# Mutating a minibinder against RidA

Our target was the enamine deaminase RidA (YjgF/YER057c/UK114 family) from Pseudomonadota.

Target sequence: MMQYLDPERLPAPAGPYSQATRVSGPGEWLHISGQVGVNMDGTTPAAFEAQAELAWGYLAQALEAAGMDMGHVVKTTTYLVARADAAAMRAIRLRHLGAHRPASTLVLVAGLLDPAWKIEVEAVAFRPGGTH

Starting binder sequence: SDYLNYTALVARFKDEKKARELVERLKKDKAVRAVELFFDPDTKEYAVAPAVRNEAKERIIALYKEIDQ

Modelled complex:
Amino acid sequence: MMQYLDPERLPAPAGPYSQATRVSGPGEWLHISGQVGVNMDGTTPAAFEAQAELAWGYLAQALEAAGMDMGHVVKTTTYLVARADAAAMRAIRLRHLGAHRPASTLVLVAGLLDPAWKIEVEAVAFRPGGTH
Amino acid sequence: SDYLNYTALVARFKDEKKARELVERLKKDKAVRAVELFFDPDTKEYAVAPAVRNEAKERIIALYKEIDQ
Repeated sequence: MMQYLDPERLPAPAGPYSQATRVSGPGEWLHISGQVGVNMDGTTPAAFEAQAELAWGYLAQALEAAGMDMGHVVKTTTYLVARADAAAMRAIRLRHLGAHRPASTLVLVAGLLDPAWKIEVEAVAFRPGGTH
Repeated sequence: SDYLNYTALVARFKDEKKARELVERLKKDKAVRAVELFFDPDTKEYAVAPAVRNEAKERIIALYKEIDQ
């Protein structure tokens, strides 16, 4: 079972996320490596929006391969290089998450492993299971 | 995949009142899945970032222009 927690002694969330997501009971965990905006052919699009669409789309593909969807996501962590890109990233994230509000980290970093990369996003997901 | 039915859009405003007016109108719009508002301290702009149904994209862009007037 997954629960959104916004403890009274923490500030109210400044966006569509929860301060914590609590998971209990049996099920399957999925840890998704950081996804970057690189095409399957190895090329990197110049535009941020194109890279963010790829990275978030790859999260969706990793979930699908595990029999999950975005509603199973417990936590996301997003790494950006430029503050100006946060608006587009947030809108693309809302496409995927809809009303689902997992725990979230969004930070600016000095750079990603390749200087052409403008976004990296990782996630942890949980699907409730059956009996023991 | 449900996310394929939506488009990410962004509008930026220097004027906080315009940005907040747009947010309130987007929250009432059935084609809008969700919307964020935040302030960019580098550009001194308020960014309005919704996800909207694909078929509503041009109508929502027209709303941006209406608010910006």

Nothing here was measured at the bench; the structures and binding effects were all predicted by computation.

## Round 1: Arg12Tyr

We began on the binder's first strand, where Arg12, which hydrogen-bonded to the backbone of target Ala84, became tyrosine. The mutation was predicted to be harmful, so the starting design remained the parent sequence. No reliable binding pose emerged, perhaps because tyrosine could not reproduce arginine's flexible reach to that backbone.

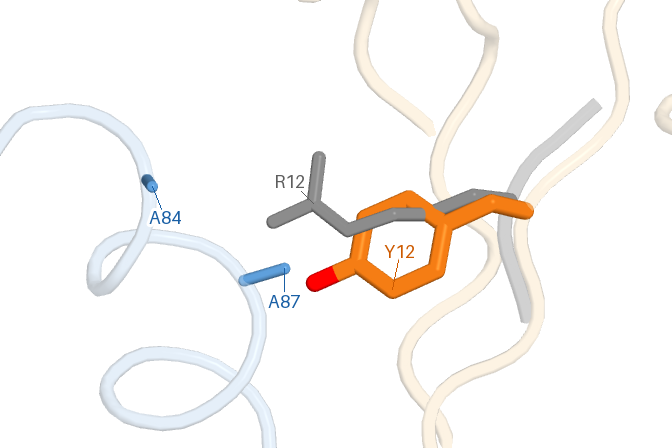
Arg12Tyr near target Ala84 and Ala87, with the old side chain in gray, the new one in orange and target residues in blue. Throughout, dashed lines are the polar contacts of just the one model drawn; the text counts only contacts that most of the models share.

## Round 2: Arg12Phe

Next, phenylalanine replaced the same arginine facing target Ala84. This was expected to reduce affinity sharply, and Arg12 stayed. Again the binder could not be placed with confidence. Phenylalanine lacks even tyrosine's hydroxyl, so both results suggested a need for a well-placed hydrogen-bond donor.

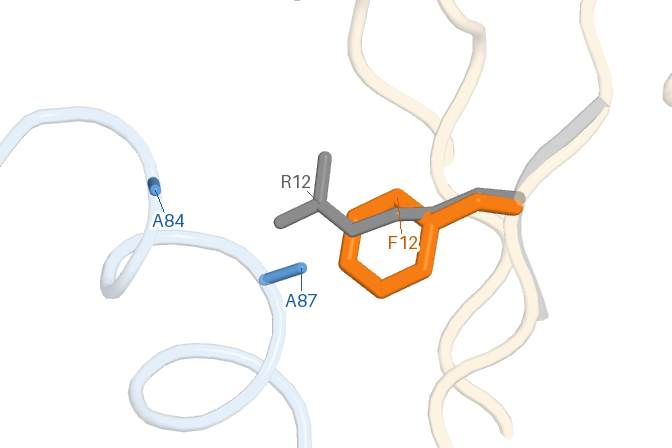
Arg12Phe, laid onto the parent's pose, near target Ala84 and Ala87.

## Round 3: Phe38Tyr

On the third strand, binder Phe38 lay against target Ala86, Ala87 and Arg90. Changing it to tyrosine was predicted to be harmless but brought no gain, and was not kept. The ring still met Ala86 and Arg90 but left Ala87, and binder Tyr6 stopped packing against target Arg95. The added hydroxyl seemed merely tolerated.

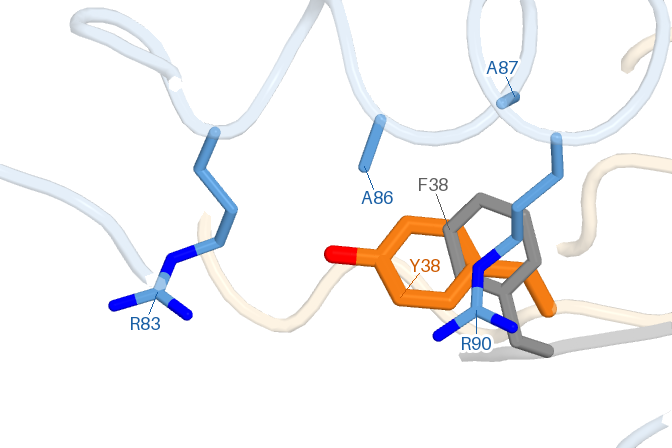
Phe38Tyr with target Arg83, Ala86, Ala87 and Arg90.

## Round 4: Ala47Asp

Binder Ala47, on the fourth strand, only grazed target Ala87. Aspartate here was expected to reduce affinity and was dropped. The pose was uncertain, but a charge beside a nonpolar methyl group may have lost water without gaining a partner.

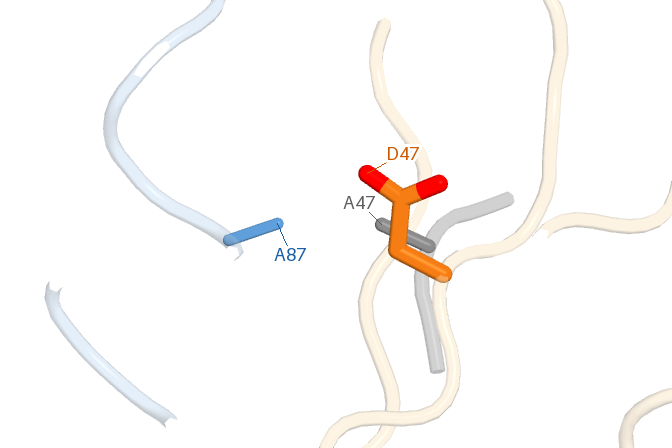
Ala47Asp beside target Ala87.

## Round 5: Ala34Leu

Leucine then replaced Ala34, which rested on target Leu94 from the binder's second strand. It was predicted to be very harmful, leaving the parent sequence unchanged. With no dependable pose, the reason remained a guess: there may have been too little room for a larger side chain.

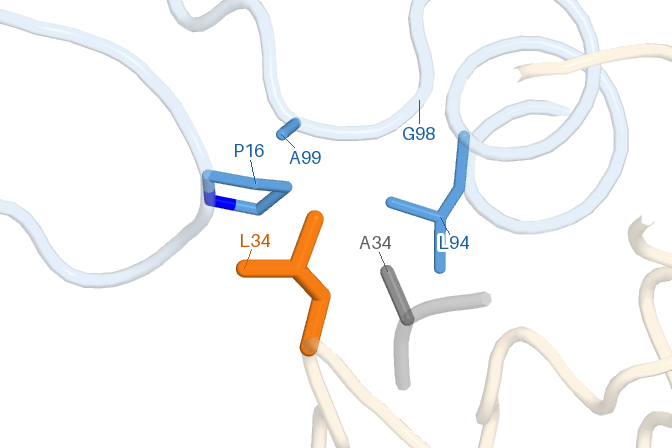
Ala34Leu with target Pro16, Leu94, Gly98 and Ala99.

## Round 6: Phe38Met

Back at binder Phe38, which covered target Ala86, Ala87 and Arg90, the ring gave way to methionine. This was expected to enhance affinity, and it entered the parent sequence. Methionine kept the same partners, while binder Glu36 gained contact with target Leu94. A flexible nonpolar chain probably fitted this helix surface better than either aromatic ring.

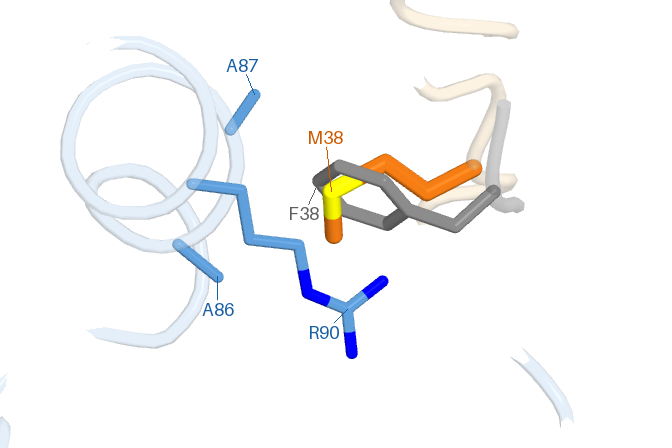
Phe38Met with target Ala86, Ala87 and Arg90.

## Round 7: Val35Gln

Binder Val35, on the second strand, just brushed target Leu94. Glutamine in its place was predicted to be strongly harmful and was discarded. No trustworthy pose was found. Because valine suits strands and hardly met the target, its role may have been to support the binder's own fold.

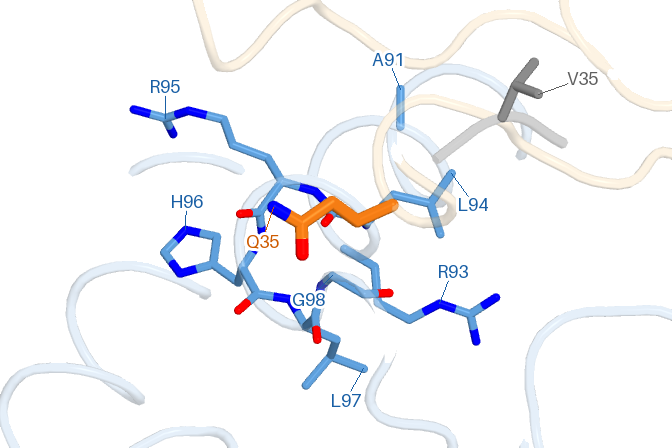
Val35Gln, laid onto the parent's pose, with target Ala91 and Arg93 through Gly98.

## Round 8: Ala8Leu

On the first strand, binder Ala8 sat against target Ala91 and Ile92. Enlarging it to leucine was expected to reduce affinity greatly, so alanine stayed. The variant had no convincing pose; the extra bulk plausibly held the strand away from the target helix.

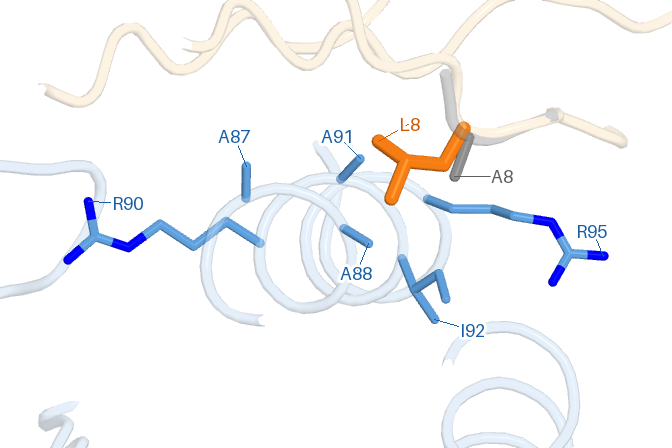
Ala8Leu, laid onto the parent's pose, with target residues including Ala91, Ile92 and Arg95.

## Round 9: Pro50Tyr

Tyrosine replaced binder Pro50, a fourth-strand residue in faint contact with target Ala91. The mutation was predicted to be helpful and was carried forward. Tyr50 only skimmed target Ala91 and Leu94, while binder Ala49 gained target Arg90 and binder Glu36 lost Leu94. The benefit may have been indirect, since removing proline restores a backbone amide hydrogen and could let the strand settle differently.

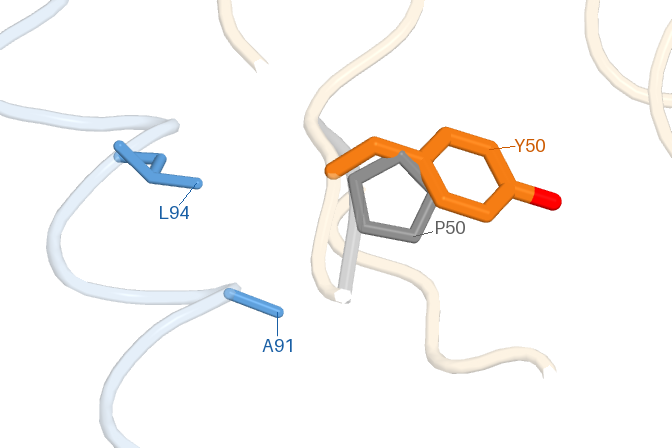
Pro50Tyr near target Ala91 and Leu94.

## Round 10: Tyr3Trp

In the binder's opening loop, Tyr3 touched target Ala60, Arg95 and His96 and made a backbone hydrogen bond to Arg95. Tryptophan here was expected to enhance affinity and joined the parent sequence. Its partners were unchanged, so the larger ring may simply have covered that patch more fully.

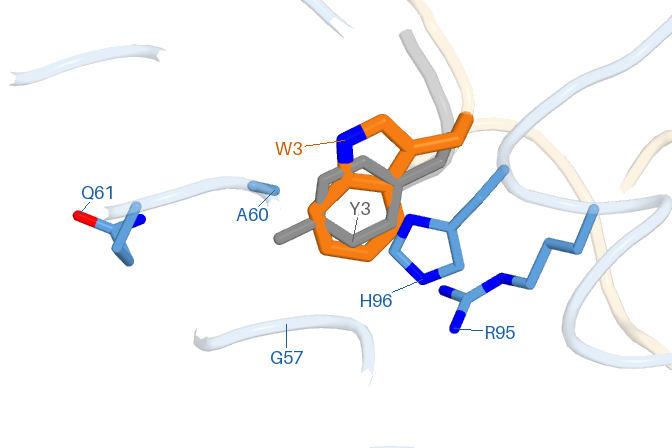
Tyr3Trp with target Gly57, Ala60, Gln61, Arg95 and His96.

## Round 11: Ala49Pro

Fourth-strand Ala49, which lay against target Arg90 and Ala91, became proline. Predicted to be helpful, this mutation was adopted. Pro49 kept those neighbors; elsewhere, binder Arg33 gained packing against target Arg95, and binder Met38 renewed its contact with target Ala86. Proline often disrupts strands, but here it may have fixed a useful backbone shape.

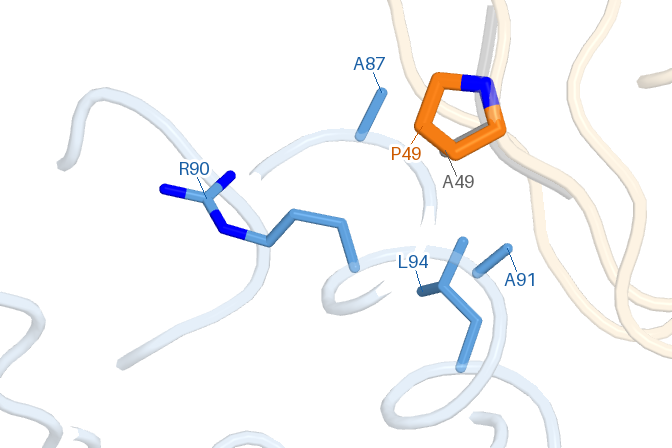
Ala49Pro with target Ala87, Arg90, Ala91 and Leu94.

## Round 12: Ala51Leu

Further along that strand, binder Ala51 contacted target Leu94 and Arg95. Substituting leucine was expected to reduce affinity, and the parent sequence stood. Leu51 added target Ala91, but binder Trp3 shifted to target Gly98, losing Ala60, His96 and its backbone bond to Arg95, which binder Leu4 took over. The added bulk apparently displaced the opening loop.

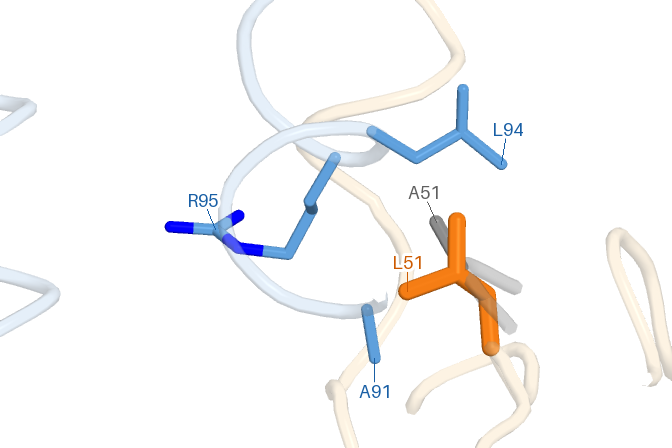
Ala51Leu with target Ala91, Leu94 and Arg95.

## Round 13: Trp3Tyr

Binder Trp3, lying on target Ala60, Arg95 and His96, was changed back to tyrosine. The reversal was predicted to be harmful, so tryptophan remained. Tyrosine retained the same partners and backbone bond, again suggesting that ring size mattered.

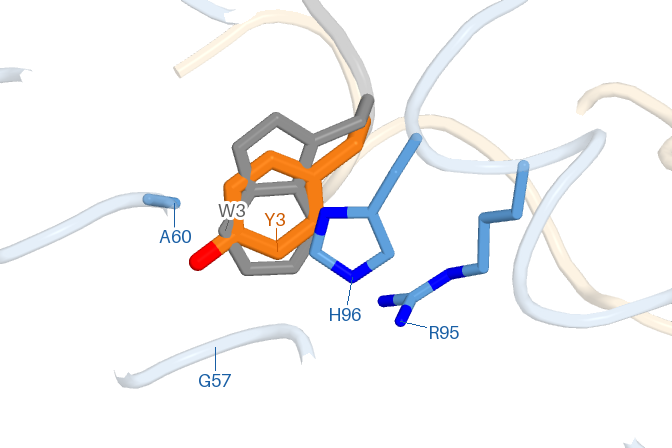
Trp3Tyr with target Gly57, Ala60, Arg95 and His96.

## Round 14: Ala34Arg

We returned to binder Ala34, against target Leu94, this time with arginine. It was expected to reduce affinity and was set aside. Arg34 kept Leu94, reached target Gly98 and Ala99, and hydrogen-bonded to the Gly98 backbone. Those gains did not explain the outcome, although, as with leucine, a small residue seemed preferable.

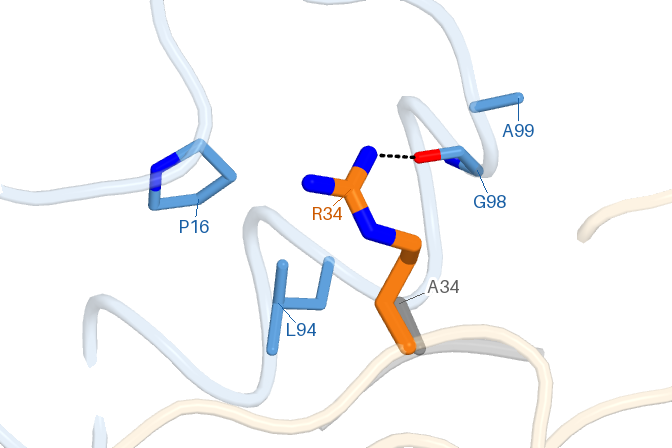
Ala34Arg with target Pro16, Leu94, Gly98 and Ala99.

## Round 15: Pro41Ile

Pro41, in a binder loop, leaned on target Arg83. Isoleucine there was expected to leave affinity about the same and was not retained. It also met Arg83, and binder Pro49 picked up target Ala87. Either nonpolar side chain appeared adequate.

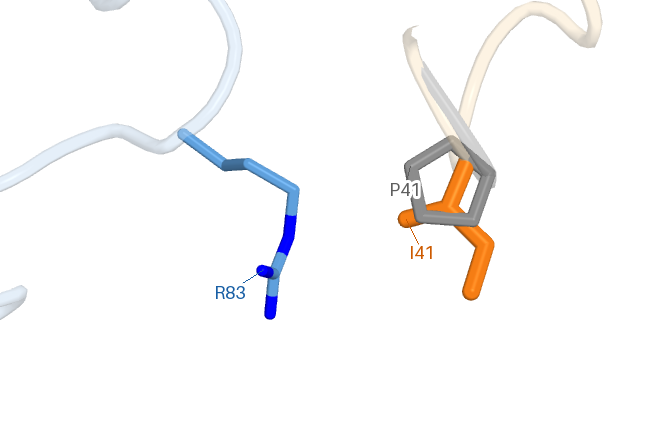
Pro41Ile beside target Arg83.

## Round 16: Gln69Arg

At the binder's C-terminus, Gln69, which had no lasting contact with the target, became arginine. This was predicted to be harmless, though of no benefit, and glutamine stayed. Arginine found no steady partner either, probably because it lay too far away.

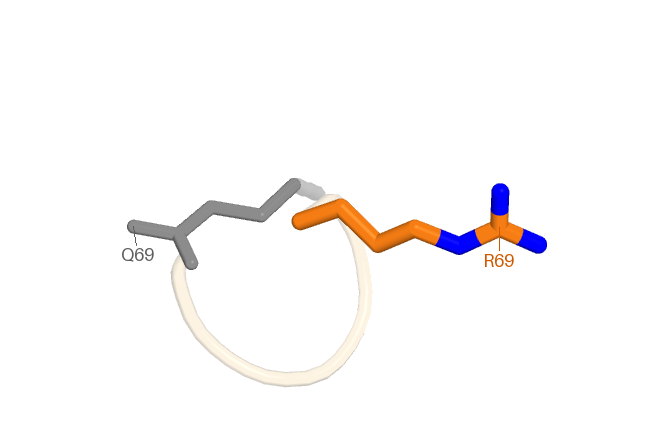
Gln69Arg, with no target residue close enough to draw.

## Round 17: Lys57Ala

Lys57, on the binder's second helix, made no stable target contact. Trimming it to alanine was expected to have little effect on affinity, and the parent sequence was kept. Alanine also stayed off the interface, which likely explained the indifference.

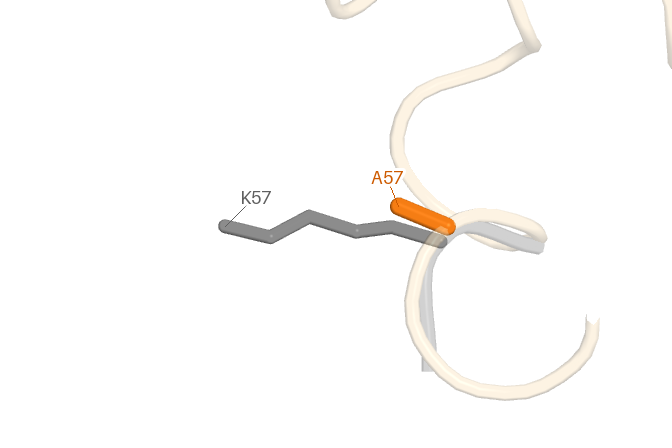
Lys57Ala, with no target residue within drawing range.

## Round 18: Tyr6Ser

Serine replaced binder Tyr6, a first-strand residue with a backbone hydrogen bond to target Arg95. The mutation was predicted to be harmful and was rejected. That bond survived, binder Arg33 bonded to the backbone of target His96, and binder Glu36 reached target Leu94, but binder Trp3 lost target Ala60. The tyrosine ring may have helped position the opening loop.

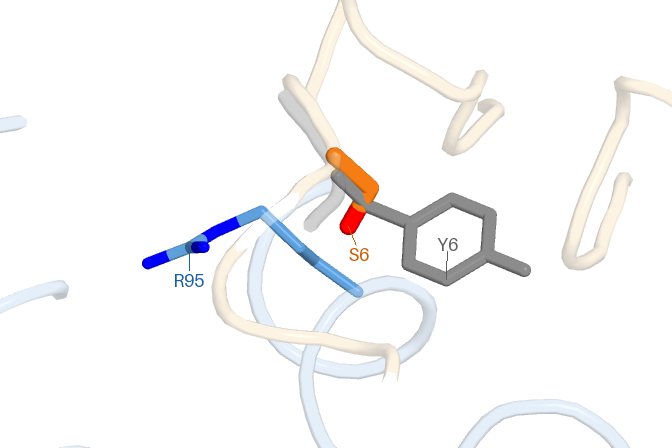
Tyr6Ser beside target Arg95.

## Tyr3Trp/Phe38Met/Ala49Pro/Pro50Tyr

The best design carried Tyr3Trp/Phe38Met/Ala49Pro/Pro50Tyr, a combination expected to enhance affinity greatly over the start, and its interface was predicted with confidence.

Final binder sequence: SDWLNYTALVARFKDEKKARELVERLKKDKAVRAVELMFDPDTKEYAVPYAVRNEAKERIIALYKEIDQ

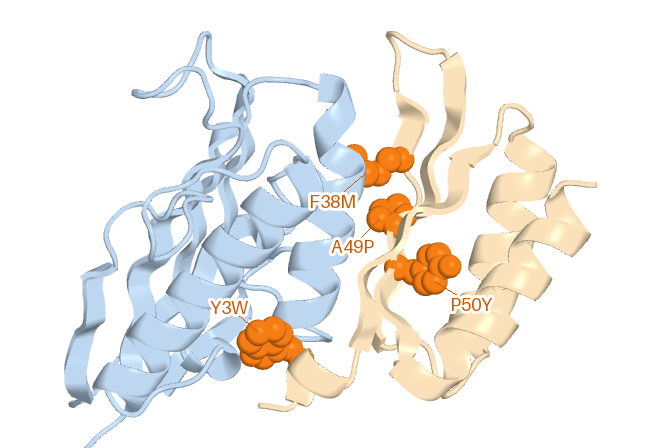
The final complex, with the target pale blue, the binder pale orange and side chains that differ from the start as orange spheres.

So what did RidA want from a binder? The predictions favored a sheet lying close against the target's helical stretch from Arg83 to His96. Small binder residues, Ala8, Ala34 and Ala51, met target Ala91, Ile92, Leu94 and Arg95. Flexible, nonpolar Met38 and compact Pro49 covered the area around target Arg90, while the large ring of binder Trp3 spanned target Ala60, Arg95 and His96. Tyrosine was favored at binder positions 6 and 50, possibly for structural support.

Around this core, binder Trp3, Tyr6 and Arg33 hydrogen-bonded to target Arg95. Binder Glu36 and Asp42 formed salt bridges with target Arg90 and Arg83, respectively, and binder Val10 rested on target Ala87, though positions 10, 33, 36 and 42 were never varied.

The predictions argued against bulk at binder positions 8, 34 and 51, and against aspartate at 47, glutamine at 35 and serine at 6. They also disfavored tyrosine or phenylalanine in place of Arg12, although its hydrogen bond was absent from the final interface. Above all, they favored a close fit over simply reaching more target residues.